Fitting a nanobody to a DoxX family protein

A protein surface that mixes acidic side chains, aromatic rings and exposed backbone poses a problem of chemical matching. A binder has to cover the nonpolar parts while offering partners to any polar groups it takes out of water. The site studied here, on a DoxX family protein from Actinomycetes, was such a surface. All structures and binding outcomes below were predicted by computer, not measured.

Target sequence: MFKTTPAQFAARLFPGLFFLDSGLGKFNADKETADYLQGFASVGMPLATKVDSKTFTKALSIAEIATGAALVAPFVPNRVAGAALTAFSAGFMSLYLRAPGVRKEGSLSPTPDGLALAKDSWILGIGAALLLADSDFNKSKRNR

Starting nanobody (VHH): EVQLVESGGGLVQAGGSLRLSCVASGISIEDLPLAWYRQPPGNERDWVATIEGSITAYADSVKGRFTVSRDNAKNTLYLQMNSLEPEDTATYYCWDRKYNIWGQGTLVTVSS

Computed backbone of the complex, before any changes:
């Protein structure tokens, strides 16, 4: 039984494919790549340094694969897929808010270097929309 | 042929400063994810610093002392090392993550 409408699935598919690809690419990362990824993540999430880099990167890989799989599987409820997507995009937004040089001075507007991170807000919006798709709020509004 | 060549290493006394350069040929460093690593004698290679776009990140052991930067016009990645300690003695490598290209390394020796 499908747990999502075609429109909701369309919103899930490409973020899911990107998460699967990203996670699979990290699964067997060497020490140097793992060190790089942990260092980069620590800009937005200082707690990322609490474990060794290979453990951090493997955990991230598994979380990304699981999130991507949940998104592309139409039998996974929107609330599950949306929660996973929102959690990841919140982490990306933490990086956007903390990293130097990605935002114009005194603003939330991106610099050219911050543009990719700013576009991660679109993934946050998709995650929130998926969470709301199964809420009583959205079901009552559909009858209008 | 794509190559990264480090230079600027040498002998320096503790508390001193040194600037390493990594010159790219055959590829533009603009927008590349670049990093510095170091390999102390008899040890494995350790991450030092990363620059990707305007985002920089540093290992805890070098924060506040080292600064990574780049000059796109000269196609060169820099590592400014201040307040050097004997523990900073290592061969320093630059690395391009996108194409997985390493330089040959430059030796930095910090004497007490």
């Amino acid at each position: 039984m499908f747990k999502t409408t075609p429109a909701q699935f369309a919103a899930r598919l490409f973020p899911g494919l990107f998460f699967l690809d990203s996670g699979l690419g990290k699964f067997n990362a060497d020490k140097e790549t793992a060190d790089y990824l942990q260092g980069f993540a620590s800009v937005g999430m200082p707690l990322a340094t609490k474990v060794d880099s290979k453990t951090f990167t493997k955990a991230l890989s598994i979380a990304e694969i699981a999130t991507g799989a949940a998104l592309v599987a139409p039998f996974v409820p929107n609330r599950v897929a949306g929660a996973a997507l929102t959690a990841f995009s919140a982490g990306f937004m933490s990086l956007y808010l903390r990293a130097p040089g990605v935002r114009k001075e005194g603003s939330l507007s991106p610099t050219p270097d911050g543009l990719a991170l700013a576009k991660d807000s679109w993934i946050l919006g998709i995650g929130a929309a998926l969470l709301l798709a199964d809420s009583d709020f959205n079901k009552s509004k559909r009858n209008r | 042929e794509v190559q990264l060549v480090e230079s600027g290493g040498g002998l320096v006394q503790a508390g001193g400063s040194l600037r390493l350069s990594c010159v790219a040929s055959g590829i533009s460093i603009e927008d590349l994810p670049l990093a510095w690593y170091r390999q102390p004698p008899g040890n494995e290679r350790d991450w030092v610093a990363t620059i990707e776009g305007s985002i920089t990140a540093y290992a805890d052991s070098v924060k506040g002392r080292f600064t990574v930067s780049r000059d796109n016009a000269k196609n060169t990645l820099y590592l400014q090392m201040n307040s050097l300690e004997p523990e900073d003695t290592a061969t320093y490598y630059c690395w391009d993550r996108k194409y997985n290209i390493w330089g040959q390394g430059t030796l930095v020796t910090v004497s007490s």

Numbering is sequential along each chain and follows no antibody scheme. The target presented Asp30 beside a helical stretch carrying Glu32, Asp35, Tyr36, Gly39 and Phe40, and a second patch around Gly101, Val102, Thr111 and Asp113. The nanobody's framework and CDR3 loop met the helical stretch, while its CDR2 loop spanned both patches. Each step mutated the baseline, meaning the best nanobody so far, and was judged against it.

1. Ser54→Thr + Asn100→Lys ranked worse, leaving the starting design as baseline. In CDR2, Thr54 hydrogen-bonded to the backbone of target Pro100 and Gly101 but gave up serine's bonds to target Asp113. In CDR3, Lys100 gained a salt bridge to target Asp30, while binder Asp46 lost one to target Lys31. The losses may have outweighed the gains.

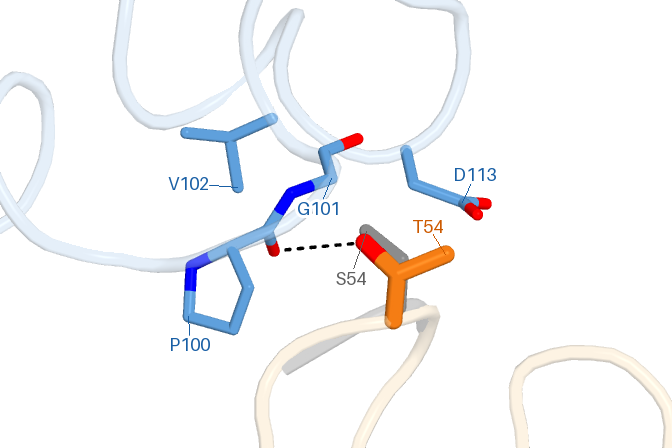
Ser54→Thr near target Pro100, Gly101 and Asp113, with the old side chain gray, the new one orange and target residues blue. Only one of the repeated predictions is pictured each time, with dashes for its possible hydrogen bonds; the text goes by what most predictions agree on, which may be fewer bonds.

2. Ser54→Arg + Ile55→Ala was predicted to be very harmful. Arg54 kept the backbone hydrogen bond to target Asp113 but not the side-chain one. Its neighbor Ala55 still touched target Phe40 but no longer reached Ala99 or Val102, suggesting that CDR2 had lost both polar and nonpolar fit.

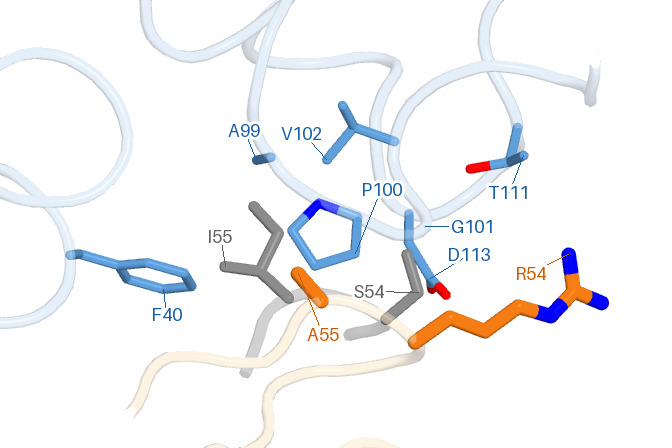
Ser54→Arg + Ile55→Ala among target Phe40, Val102 and Asp113.

3. Trp95→Val + Arg97→Tyr, both in CDR3, was predicted to be neutral and was not kept. The small Val95 lost tryptophan's contact with target Tyr36, whereas Tyr97 lay against both Tyr36 and Glu32 of the target. One ring may have compensated for the other.

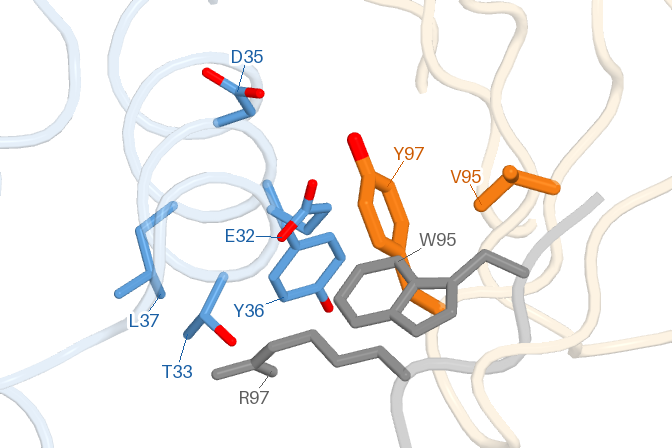
Trp95→Val + Arg97→Tyr beside target Glu32 and Tyr36.

4. Glu52→Met + Ser54→Gln gave a much poorer predicted binder. It could not be placed reliably on the target, so its contacts were unknown. Methionine could not have replaced Glu52's hydrogen bond to target Tyr36 well, which was one possible cause.

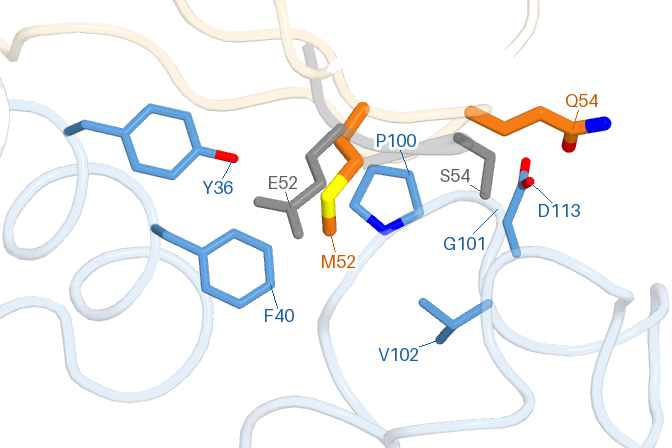
Glu52→Met + Ser54→Gln with target Tyr36, Phe40 and Asp113.

5. Ser54→Thr + Ala57→Phe ranked better and became the baseline. In CDR2, Ala57 had only grazed the helix, but Phe57 rested on target Tyr36, Gly39 and Phe40. Glycine has no side chain, so it can leave room for a ring between aromatic neighbors. Thr54 now hydrogen-bonded to target Thr111, Asp113 and the Gly101 backbone. Since threonine also appeared in step 1, its value probably depended on context.

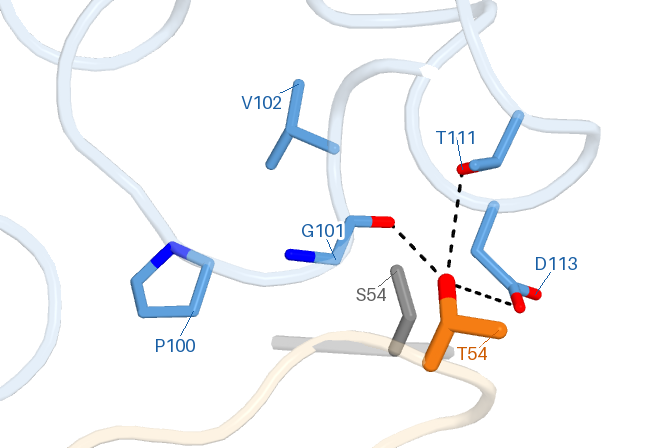
Ser54→Thr beside target Gly101, Thr111 and Asp113.

6. With Glu52→Lys + Thr54→Val + Phe57→Tyr, predicted binding was far weaker. Valine resembles threonine without the hydroxyl, and Val54 made none of its side-chain hydrogen bonds. Tyr57 touched target Val43 in place of Tyr36, although Lys52 still bonded to that target tyrosine. Any of the three could have contributed.

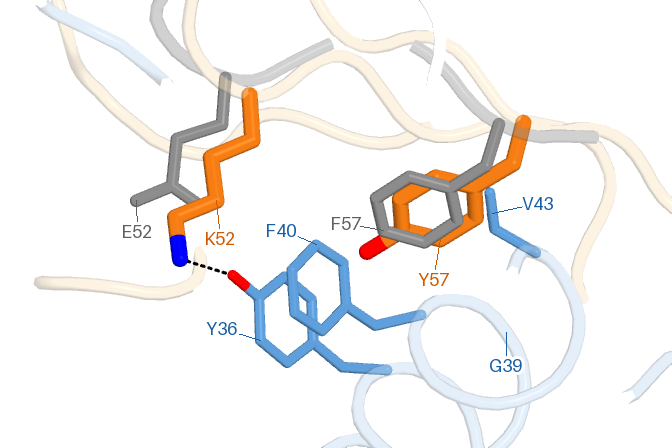
Glu52→Lys + Phe57→Tyr near target Tyr36, Phe40 and Val43.

7. Thr54→Ile + Ile55→Tyr was predicted to be strongly deleterious. Ile54 lay against target Gly101, Val102 and Asp113 without hydrogen bonds, and Tyr55 exchanged contacts with target Gly101 and Asp113 for Ala99. Covering a carboxylate without giving it a partner was probably costly.

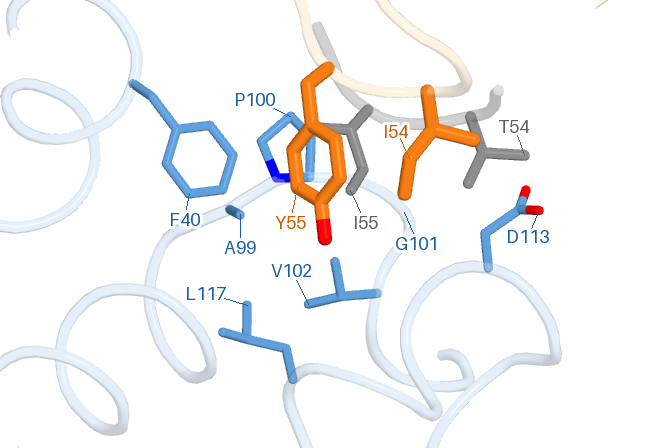
Thr54→Ile + Ile55→Tyr among target Phe40, Val102 and Asp113.

8. Glu52→Thr + Ile55→Tyr + Arg97→Phe ranked far worse. All three original residues had touched the target, with Glu52 and Arg97 meeting its Tyr36. No dependable binding arrangement emerged, so contacts could not explain the drop.

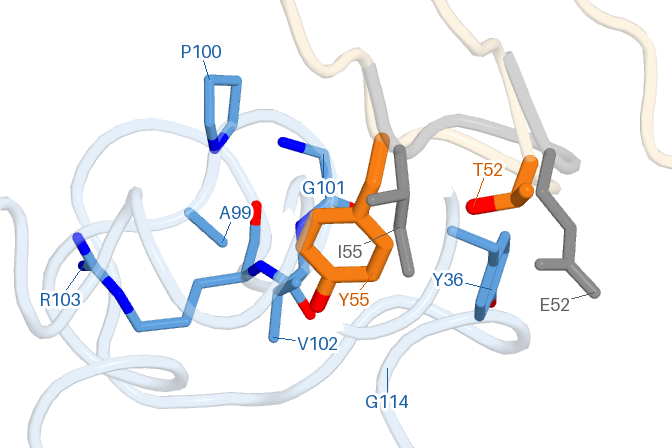
Glu52→Thr + Ile55→Tyr, overlaid on the baseline's pose, near target Tyr36 and Val102.

9. Gly53→Asn + Thr56→Gln + Arg97→Lys made a poorer predicted binder. Asn53 gained a hydrogen bond to target Asp113, but binder Thr54 and Ile55 both lost packing against target Gly101. Gln56 remained peripheral, and Lys97 lost arginine's contact with target Tyr36. The new bond apparently did not repay these losses.

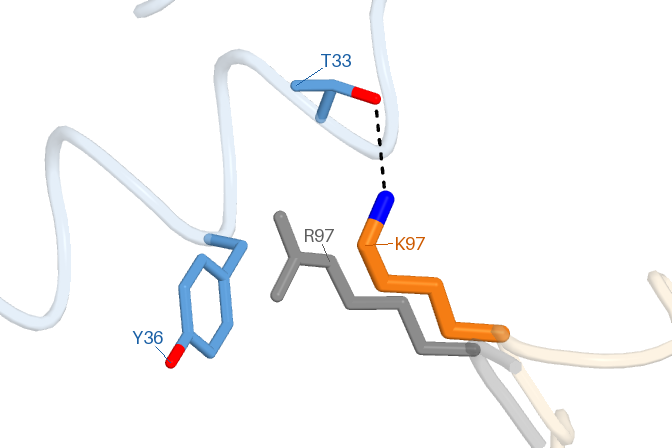
Arg97→Lys beside target Thr33 and Tyr36.

10. Ile29→Val + Trp95→Tyr + Asn100→Lys was predicted to be beneficial, and all three entered the baseline. Val29 in CDR1 stayed off the interface, and Tyr95 touched target Glu32 as tryptophan had. Lys100 added a salt bridge to target Asp30. That charge pair was a plausible source of the gain, but it was never tested alone and had not sufficed in step 1.

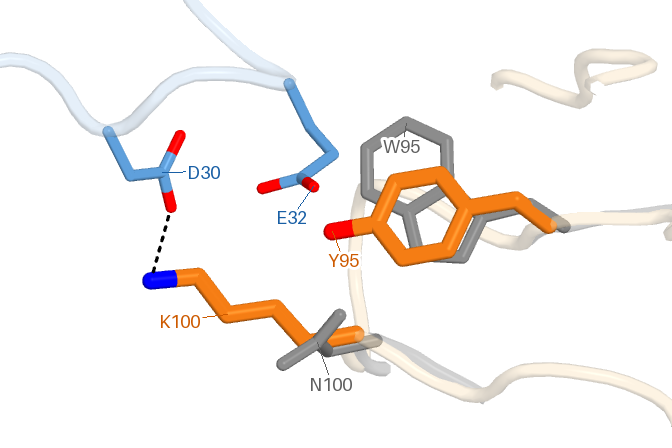
Trp95→Tyr + Asn100→Lys near target Asp30 and Glu32.

11. After Phe57→Pro + Tyr95→Trp, predicted binding was much weaker. Pro57 lost target Tyr36 and Phe40, although the restored Trp95 reached that tyrosine. Binder Thr54 also lost its bonds to target Asp113, suggesting that proline's constrained backbone had disturbed CDR2.

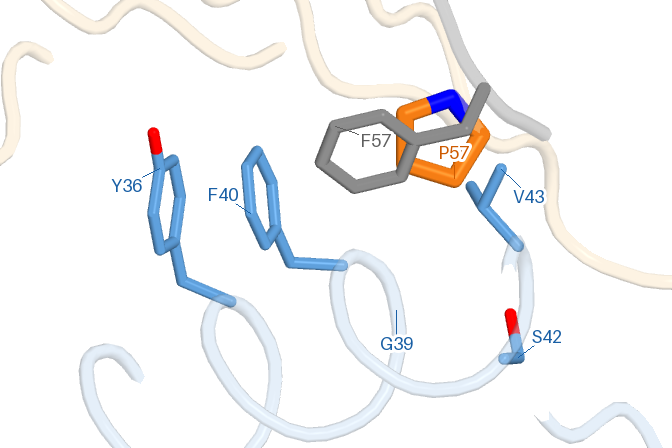
Phe57→Pro beside target Tyr36, Gly39, Phe40 and Val43.

12. Glu52→Arg + Tyr95→Gly was predicted to be very harmful. Arg52 preserved the hydrogen bond to target Tyr36, but Gly95 no longer touched target Glu32, and framework Tyr37 lost target Asp35. Glycine may have loosened the base of CDR3, or arginine may have fitted poorly.

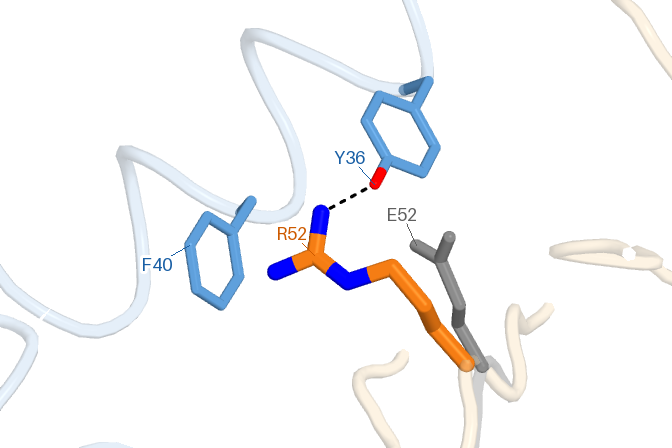
Glu52→Arg near target Tyr36 and Phe40.

13. Phe57→Val + Tyr95→Lys ranked far worse. Lys95 formed a salt bridge with target Glu32, yet Val57 fell short of target Tyr36 and binder Glu52 lost its bond to the same residue. Framework Tyr37 again lost target Asp35. An extra charge pair seemed a poor substitute for this fit along the helix.

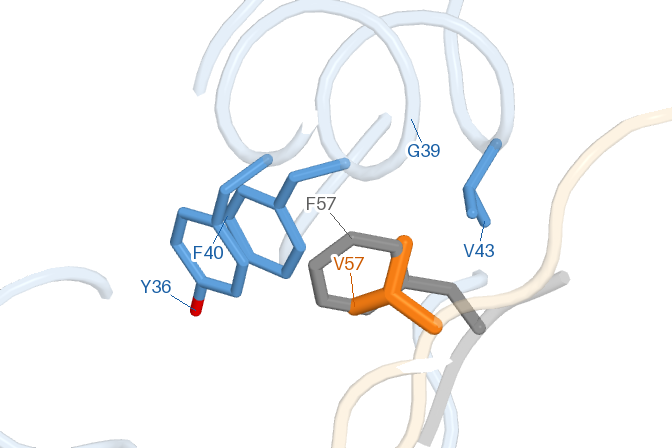
Phe57→Val beside target Tyr36, Gly39 and Phe40.

14. Glu52→Asn + Arg97→Tyr yielded a better predicted binder, which became the baseline. Asn52 kept the hydrogen bond to target Tyr36 without carrying a charge, perhaps making it easier to bury. Tyr97 retained contact with target Tyr36 and added Glu32. It had done so in the neutral step 3 too, so the credit could not be assigned to it alone.

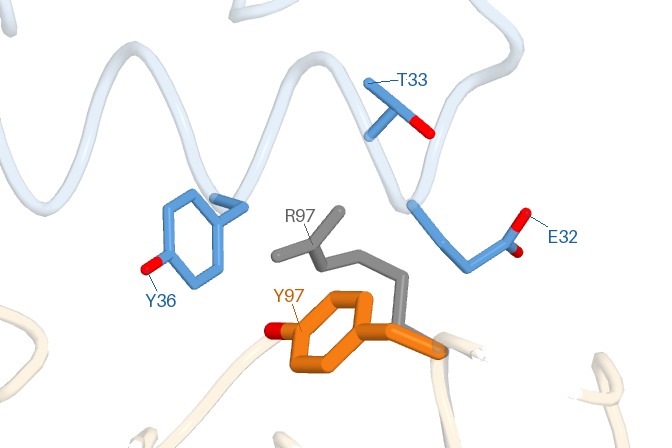
Arg97→Tyr near target Glu32, Thr33 and Tyr36.

15. Gly53→Pro + Phe57→Asp was predicted to be severely deleterious. The modelled complex was too uncertain to interpret. Plausibly, proline strained CDR2, or aspartate was unsuited to the aromatic surface of target Tyr36 and Phe40 that Phe57 had covered.

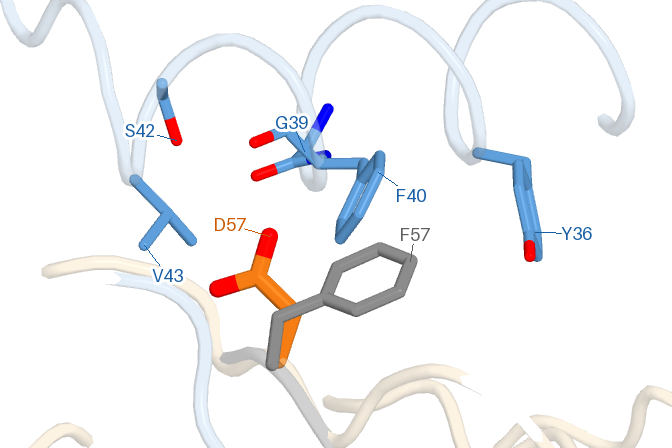
Phe57→Asp, overlaid on the baseline's pose, beside target Tyr36, Gly39 and Phe40.

16. Gly53→Tyr + Lys100→Arg weakened predicted binding. Arg100 maintained the salt bridge to target Asp30. Tyr53 leaned on target Asp113, but binder Thr54 lost its bond to target Thr111, and both it and Ile55 lost packing against target Gly101. As in step 9, replacing the glycine may have displaced its neighbors.

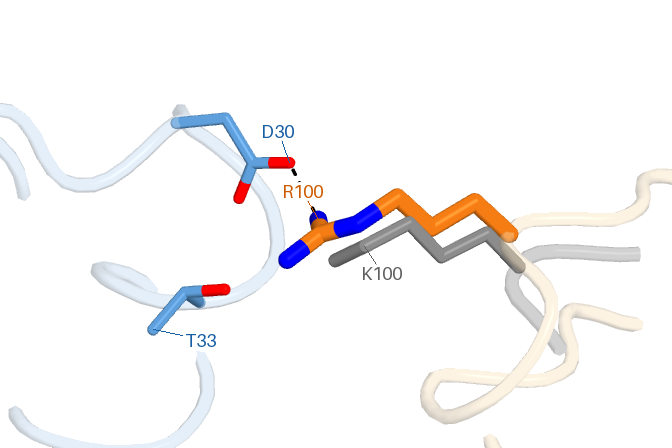
Lys100→Arg near target Asp30 and Thr33.

17. Tyr95→His + Tyr97→Asn was predicted to be harmless but no better, so the baseline stood. His95 still touched target Glu32. Asn97 traded contact with target Tyr36 for a hydrogen bond to the Glu32 backbone, and binder Lys100 gained one to target Thr33. Polar contacts appeared to offset the lost packing.

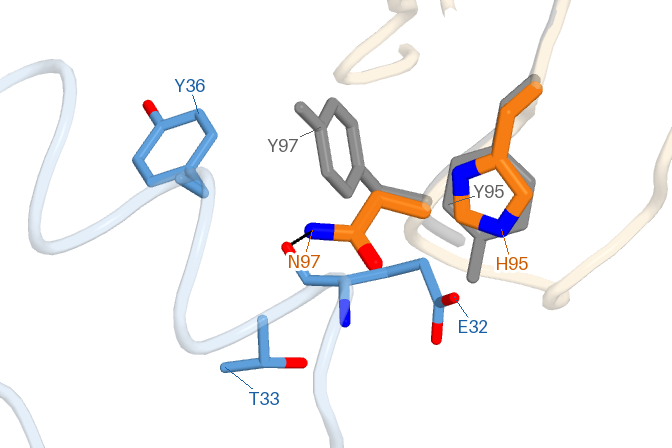
Tyr95→His + Tyr97→Asn beside target Glu32, Thr33 and Tyr36.

18. Ile55→Phe + Tyr95→His + Lys100→Ser ranked far worse. Phe55 kept target Phe40 and Val102 but lost Gly101 and Asp113, while binder Thr54 lost its bond to target Thr111. Ser100 gave up the salt bridge to target Asp30. Because His95 had been tolerated in step 17, the other mutations were the likelier causes.

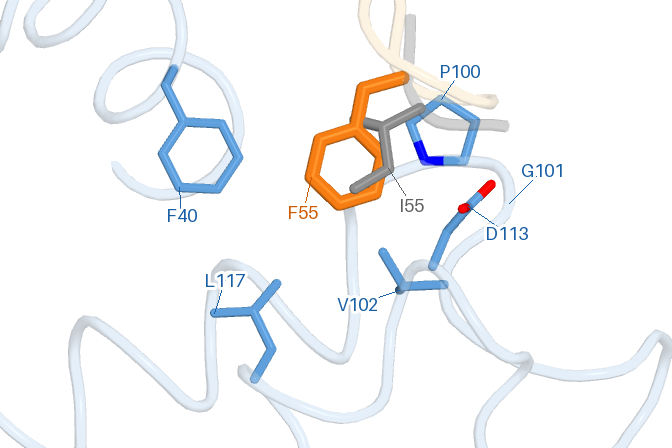
Ile55→Phe among target Phe40, Gly101, Val102 and Asp113.

The best design came from step 14 and ranked far better than the start. It carried Ile29→Val + Glu52→Asn + Ser54→Thr + Ala57→Phe + Trp95→Tyr + Arg97→Tyr + Asn100→Lys.

Final sequence: EVQLVESGGGLVQAGGSLRLSCVASGISVEDLPLAWYRQPPGNERDWVATINGTITFYADSVKGRFTVSRDNAKNTLYLQMNSLEPEDTATYYCYDYKYKIWGQGTLVTVSS

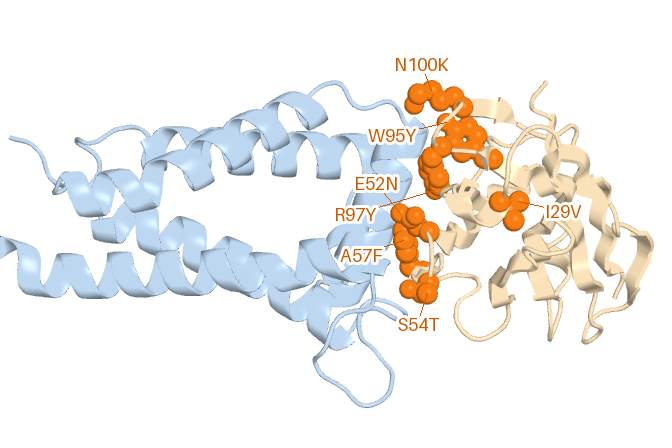
The final complex, with the target pale blue, the binder pale orange and side chains that differ from the start as orange spheres.

The predictions favored a binder whose CDR2 fitted both patches closely. That meant a small hydroxyl side chain at binder position 54, able to bond to target Asp113, and isoleucine at 55 against target Phe40 and Val102. Phenylalanine at 57 covered target Tyr36, Gly39 and Phe40, with a neutral hydrogen-bonding partner for that tyrosine at 52. Framework Tyr37, Trp47 and Trp102 supported the contact along the helix. In CDR3, the favored design placed a positive charge at 100 opposite target Asp30 and tyrosines at 95 and 97 against target Glu32, though those two positions tolerated some alternatives.

The predictions argued against replacing binder Gly53, removing the hydroxyl at 54, shrinking or enlarging Ile55, exchanging Phe57, or putting a positive charge at 52. Since mutations always came in groups, each of these preferences remained an inference. Overall, a new hydrogen bond or salt bridge did not improve predicted binding when CDR2 lost its fit at the same time.